User: What is the target, and where does the antibody sit on it?

Advisor: It is a focal adhesion kinase targeting (FAT) domain-containing protein from Euteleostomi. The site is a helical surface mixing charged, polar and hydrophobic side chains.

User: Here is the target: MLWDDIPEPEFPKKPQNPSQIEGTQKLLNKDLANLISKMRLAQQNSGTSLSSEFQRQMLTASHALAVDAKNLLDAVDQAKLQANLAKPCSE

And the starting antibody Fv: VH: QVQLVQSGAELKKPGASVKLSCKASGYSFTDSTISWVKQATGQGLEWIGEIILLLDLTYYNEKFKGRATLTADKSTSTAYMELRSLRSEDSAVYFCARQDHLTDSAIWGTGTTVTVSS VL: DIQMTQSPSSLSASVGDRVTITCKASDHIRNRLAWYQQKPGQAPRLLISGASTLQTGVPSRFSGSGTGKDYTLTISSLQPEDFATYYCQQQAYDPYTFGGGTKVEIK

Advisor: Numbering runs sequentially along each chain. Every structure, gain, loss and neutral result here is computed rather than measured.

User: What happens in the first round, with heavy-chain Leu54Pro + light-chain Arg30Lys?

Advisor: The pair is predicted to diminish binding, so the start remains the working design. Heavy-chain Leu54 rested against target Ala33 and Ile36, while light-chain Arg30 formed a salt bridge with target Asp68. The variant cannot be placed reliably, leaving its contacts unknown.

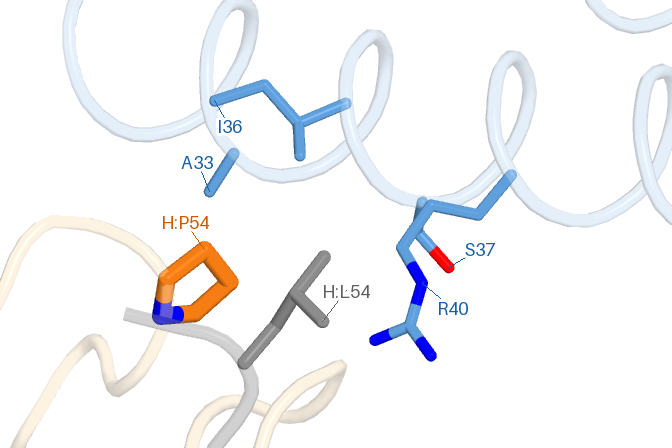
Heavy-chain Leu54Pro near target Ala33, Ile36 and Arg40, with the old side chain gray, the new one orange and target residues blue. Here and below, any dashes link polar atoms that lie close in one sampled model; a bond that most other predictions lack is treated as absent in the text.

User: And heavy-chain Leu102Trp + Asp104Val?

Advisor: It comes out behind in the prediction and is dropped. Heavy-chain Leu102 lay against target Ser37 and Leu41, and heavy-chain Asp104 paired with target Lys38. No dependable arrangement emerges; the lost charge or the added bulk could be responsible.

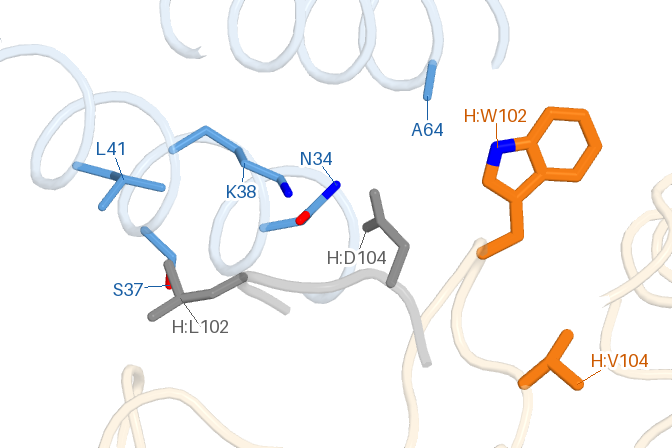
Heavy-chain Leu102Trp + Asp104Val, overlaid on the earlier pose, near target Ser37, Lys38 and Leu41.

User: What about heavy-chain His101Asn + light-chain Ala92Asn?

Advisor: This is predicted to boost binding and becomes the working design. Heavy-chain Asn101 gives up histidine's contact with target Ala33, keeps those with target Asn34 and Lys38, and adds a hydrogen bond to target Ser37. Light-chain position 92 only grazes the target either way. The small amide at 101 may suit its polar neighbours, but the replacements are not tested separately.

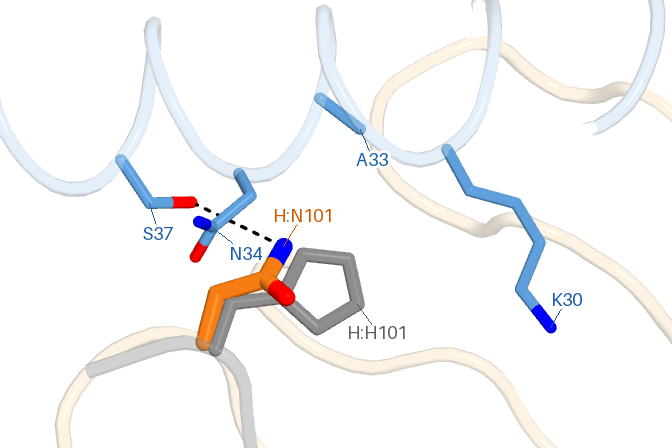
Heavy-chain His101Asn beside target Ala33, Asn34 and Ser37.

User: How does heavy-chain Glu50Pro + light-chain Asp27Asn fare?

Advisor: The modelled interaction gets much weaker, and neither is kept. Heavy-chain Glu50 had a salt bridge to target Lys30, whereas light-chain Asp27 merely brushed target Gln20. Proline removes that charge and may distort the backbone, though there is no trustworthy structure to check.

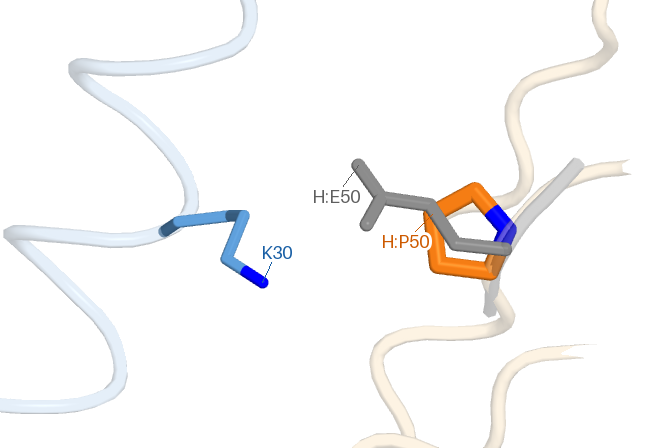
Heavy-chain Glu50Pro beside target Lys30.

User: And heavy-chain Asn101Leu + light-chain Arg32Tyr?

Advisor: This variant is predicted to bind far worse and is discarded. Its placement is uncertain, but leucine cannot reproduce heavy-chain Asn101's side-chain hydrogen bond to target Ser37, and tyrosine lacks the charge that paired light-chain Arg32 with target Asp68.

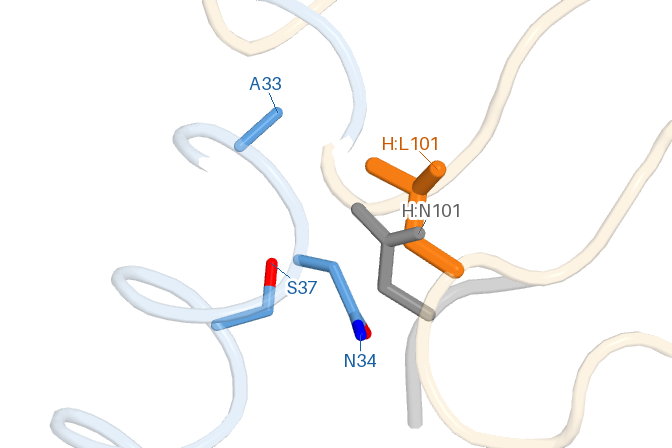
Heavy-chain Asn101Leu near target Ala33, Asn34 and Ser37.

User: What does heavy-chain Gln99Glu do?

Advisor: The modelled interaction gets stronger, so it joins the working design. Glutamine made no lasting target contact; glutamate, similar in size but negative, forms a salt bridge with target Lys30. Heavy-chain Glu50 also gains one with target Lys26. Better charge matching with these lysines is the likely reason.

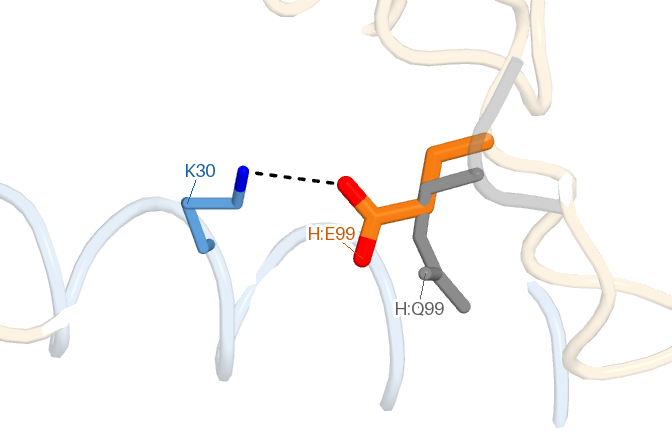
Heavy-chain Gln99Glu beside target Lys30.

User: And light-chain Tyr93Phe?

Advisor: Predicted binding is essentially unchanged, and tyrosine stays. Either ring leans on target Gln20, suggesting that the hydroxyl contributes little here.

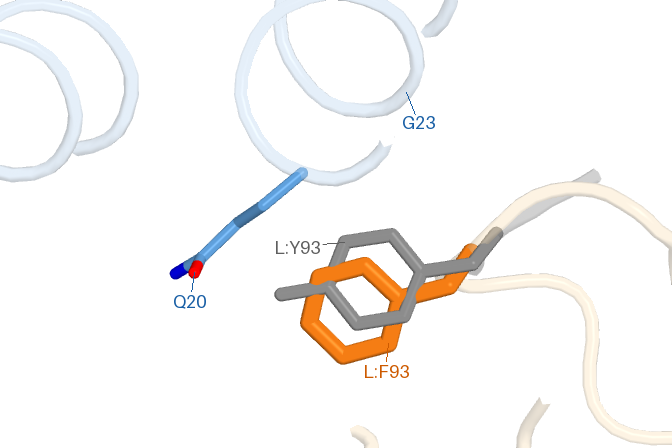
Light-chain Tyr93Phe near target Gln20 and Gly23.

User: What about heavy-chain Leu54Glu?

Advisor: It is predicted to diminish binding, so leucine stays. Glutamate still touches target Ala33 and Ile36 and adds a salt bridge to target Arg40, but heavy-chain Asn101 loses its contacts with target Asn34, Ser37 and Lys38. Those losses, or the cost of placing a charge against a hydrophobic patch, may outweigh the new bridge.

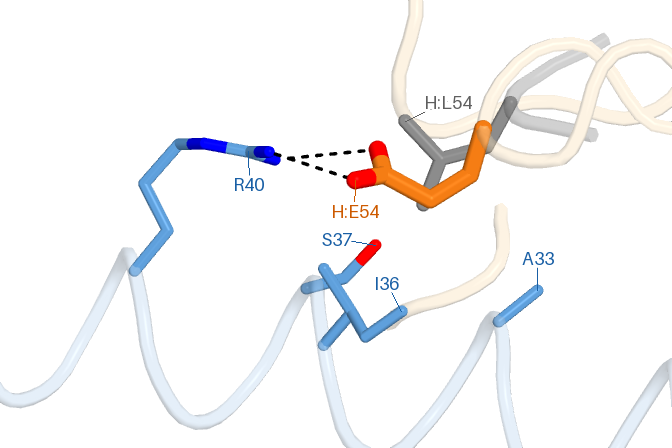
Heavy-chain Leu54Glu near target Ala33, Ile36 and Arg40.

User: How does the round with heavy-chain Leu54Phe + Tyr59Phe go?

Advisor: It comes out far behind in the prediction and is set aside. The complex is too uncertain to read. Heavy-chain Phe59 lacks the hydroxyl for tyrosine's hydrogen bond to target Asn29, and heavy-chain Phe54 may be too bulky where leucine met target Ala33 and Ile36.

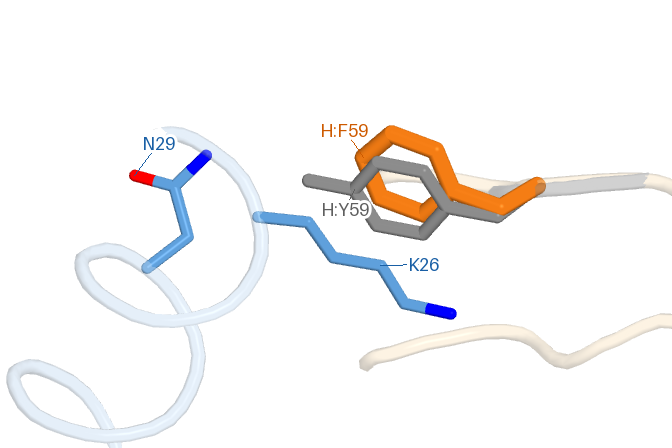
Heavy-chain Tyr59Phe, overlaid on the earlier pose, near target Lys26 and Asn29.

User: And heavy-chain Asn101His + light-chain Tyr96Asp?

Advisor: The prediction is about level, so the working design stands. Heavy-chain His101 keeps contact with target Asn34 and Lys38 but loses Ser37. Light-chain Asp96 trades tyrosine's hydrogen bond and packing with target Lys26 for a salt bridge. The effects may cancel, or both may be small.

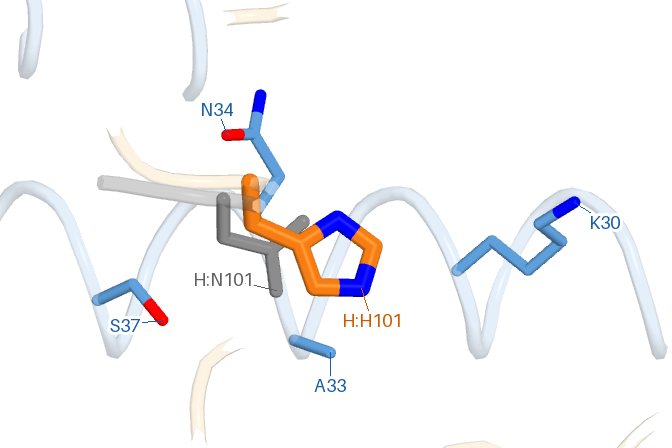
Heavy-chain Asn101His near target Ala33, Asn34 and Ser37.

User: What about heavy-chain Asn101Ile + Leu102Tyr + light-chain Tyr96Phe?

Advisor: The combination is predicted to bind much worse and is not kept. The antibody shifts: heavy-chain positions 101 and 102 leave target Ser37, both lying against target Leu41, with the tyrosine also reaching target Phe54. Light-chain Phe96 loses the hydrogen bond to target Lys26, and heavy-chain Glu50 loses its bridge to that lysine. The new hydrophobic contacts apparently cannot compensate.

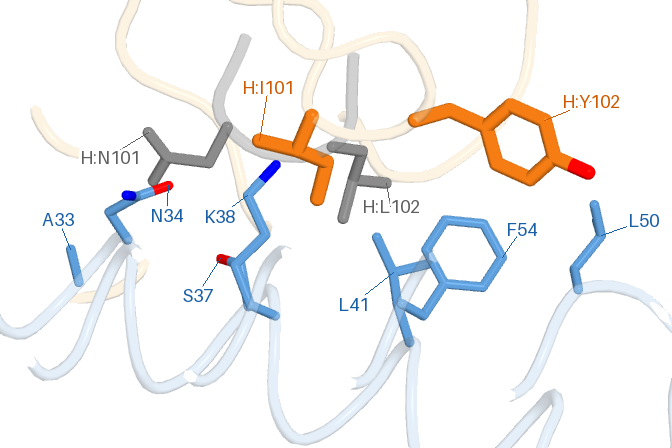
Heavy-chain Asn101Ile + Leu102Tyr near target Ser37, Lys38, Leu41 and Phe54.

User: And heavy-chain Leu55Ala + Leu57Asp + light-chain Asp94Glu?

Advisor: The modelled interaction gets far weaker, and all are dropped. The heavy-chain leucines together covered target Asn29 and Ala33, while light-chain Asp94 paired with target Lys26. Shrinking one leucine and charging the other could spoil that packing, but no credible pose is available to confirm it.

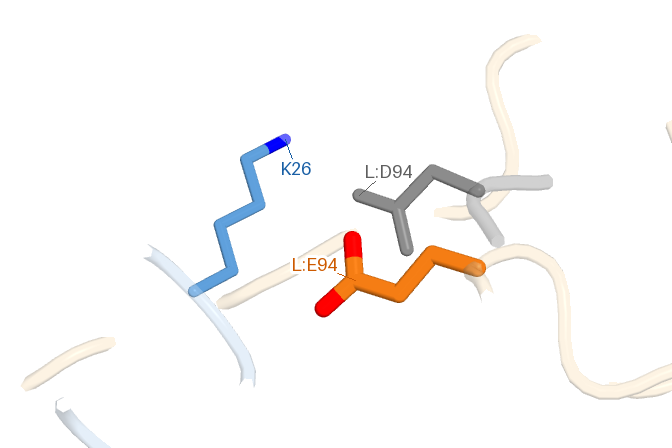
Light-chain Asp94Glu beside target Lys26.

User: What comes of heavy-chain Ala106Glu + light-chain Tyr96Asp?

Advisor: The pair comes out ahead in the prediction and is carried forward. Light-chain Asp96 again replaces a hydrogen bond to target Lys26 with a salt bridge. Heavy-chain Thr33 and Glu50 settle against target Lys30, and light-chain Asp27 hydrogen-bonds to target Gln20. Heavy-chain position 106 has no stable target contact before or after, so contacts do not explain its part.

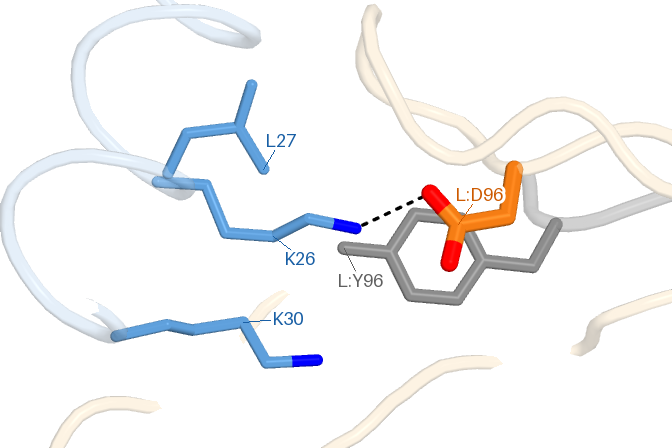
Light-chain Tyr96Asp near target Lys26, Leu27 and Lys30.

User: And heavy-chain Asp31Tyr + Leu102Phe?

Advisor: Modelled binding holds about steady, and neither is adopted. Heavy-chain Tyr31 exchanges aspartate's bond to target Ser37 and salt bridge to target Arg40 for packing against both and a hydrogen bond to the arginine. Heavy-chain Phe102 also reaches that arginine, while packing around target Lys30 thins. Added surface may offset these losses.

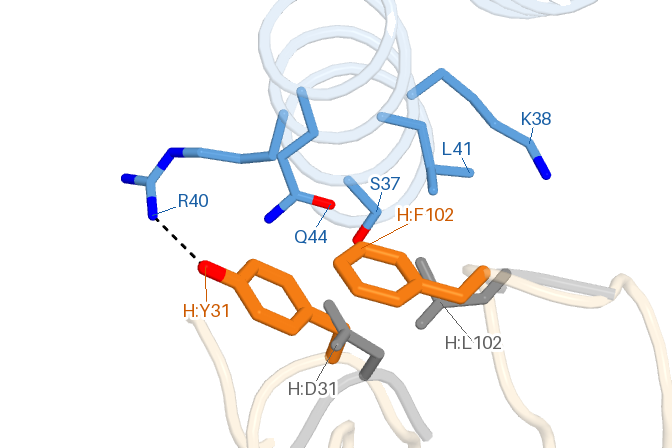
Heavy-chain Asp31Tyr + Leu102Phe near target Ser37, Arg40 and Leu41.

User: What does heavy-chain Leu102His do?

Advisor: It makes little difference in the prediction, so leucine remains. Histidine touches target Leu41 but no longer Ser37, and heavy-chain Asp31 loses its bridge to target Arg40. That bridge may therefore be dispensable.

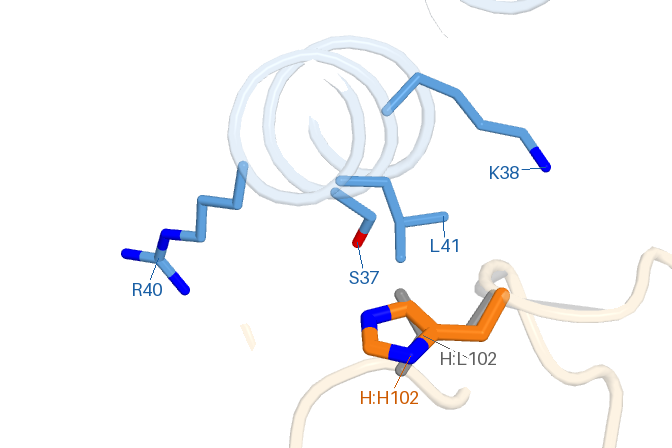
Heavy-chain Leu102His near target Ser37, Arg40 and Leu41.

User: How about heavy-chain Glu50Leu + light-chain Tyr93Phe + Asp94Leu?

Advisor: Together they are predicted to boost binding, and all enter the working design. Heavy-chain Leu50 gives up the bridges to target Lys26 and Lys30 but still lies against the former. Light-chain Phe93 spreads from target Gln20 to Gln16 and Ser19. Light-chain Leu94 loses its bridge to target Lys26, instead touching target Glu22 and bonding backbone to backbone with target Ser19.

Light-chain Gln91 and Asn92 also gain hydrogen bonds to target Lys26 and Gln20, respectively. The broader fit of this loop may repay the lost bridges, especially as heavy-chain Glu99 and light-chain Asp96 still pair with the lysines.

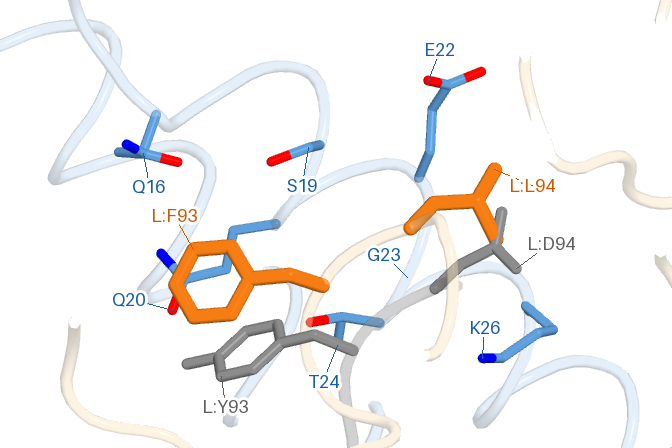
Light-chain Tyr93Phe + Asp94Leu near target Gln16, Ser19, Gln20, Glu22 and Lys26.

User: And heavy-chain Tyr59Phe + Asn101Lys + light-chain Arg30Lys?

Advisor: This is predicted to diminish binding sharply and is dropped. Heavy-chain Phe59 loses the hydrogen bond to target Asn29. Heavy-chain Lys101 bonds to target Asn34 instead of Ser37 and Lys38, and light-chain Lys30 bonds to target Asn71 without arginine's packing. Heavy-chain Glu99 also loses its bridge to target Lys30. Extra positive charge near the target's lysines may hurt, though no replacement can be singled out.

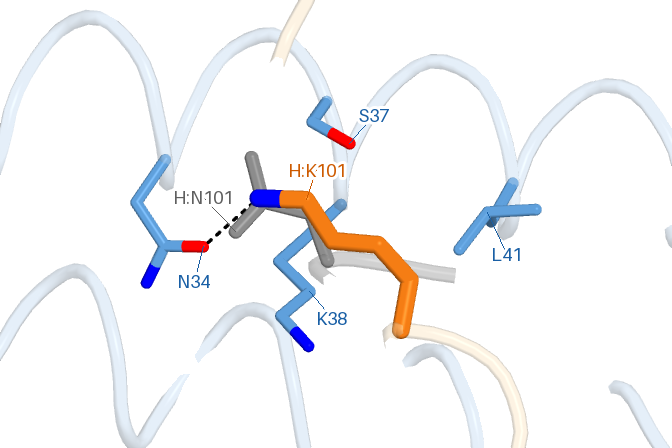
Heavy-chain Asn101Lys, with the old binder overlaid on the new pose, near target Asn34, Ser37 and Lys38.

User: Which design is best overall?

Advisor: The working design from round sixteen, predicted to bind far better than the start, with a confidently modelled interface. It carries heavy-chain Glu50Leu + Gln99Glu + His101Asn + Ala106Glu and light-chain Ala92Asn + Tyr93Phe + Asp94Leu + Tyr96Asp.

Its sequence is: VH: QVQLVQSGAELKKPGASVKLSCKASGYSFTDSTISWVKQATGQGLEWIGLIILLLDLTYYNEKFKGRATLTADKSTSTAYMELRSLRSEDSAVYFCAREDNLTDSEIWGTGTTVTVSS VL: DIQMTQSPSSLSASVGDRVTITCKASDHIRNRLAWYQQKPGQAPRLLISGASTLQTGVPSRFSGSGTGKDYTLTISSLQPEDFATYYCQQQNFLPDTFGGGTKVEIK

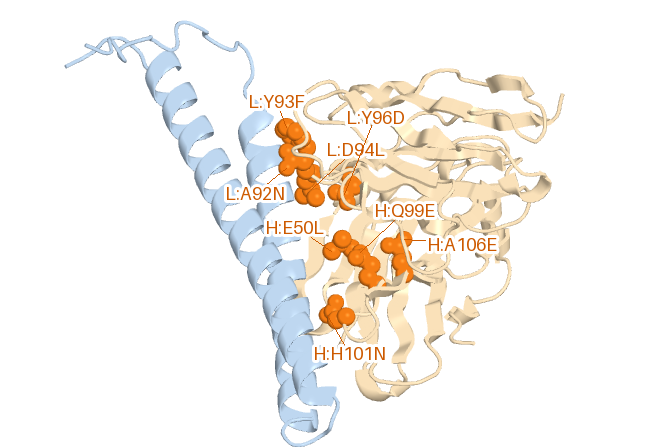
The whole final complex, with the target pale blue, the binder pale orange and side chains that differ from the start as orange spheres.

User: What does this target want from a binder?

Advisor: The predictions favor acidic partners for its lysines: heavy-chain Glu99 for target Lys30, light-chain Asp96 for target Lys26 and heavy-chain Asp104 for target Lys38. Only the first is shown to help on its own. Light-chain Arg32 supplies the opposite charge for target Asp68.

They also favor leucines at heavy-chain 54, 55 and 57 along target Asn29 to Ile36, with hydrogen bonds from heavy-chain Tyr59 and Asn101 to target Asn29 and Ser37. Light-chain Asn92, Phe93 and Leu94 combine hydrogen bonding and hydrophobic packing along target Gln16 to Glu22. Heavy-chain 31 and 102 tolerate some variation.

They argue against glutamate at heavy-chain 54, even though it makes a salt bridge. Less certainly, since these came in combinations, they disfavor heavy-chain prolines at 50 or 54, loss of the hydroxyl at 59, and aliphatic or lysine side chains at 101.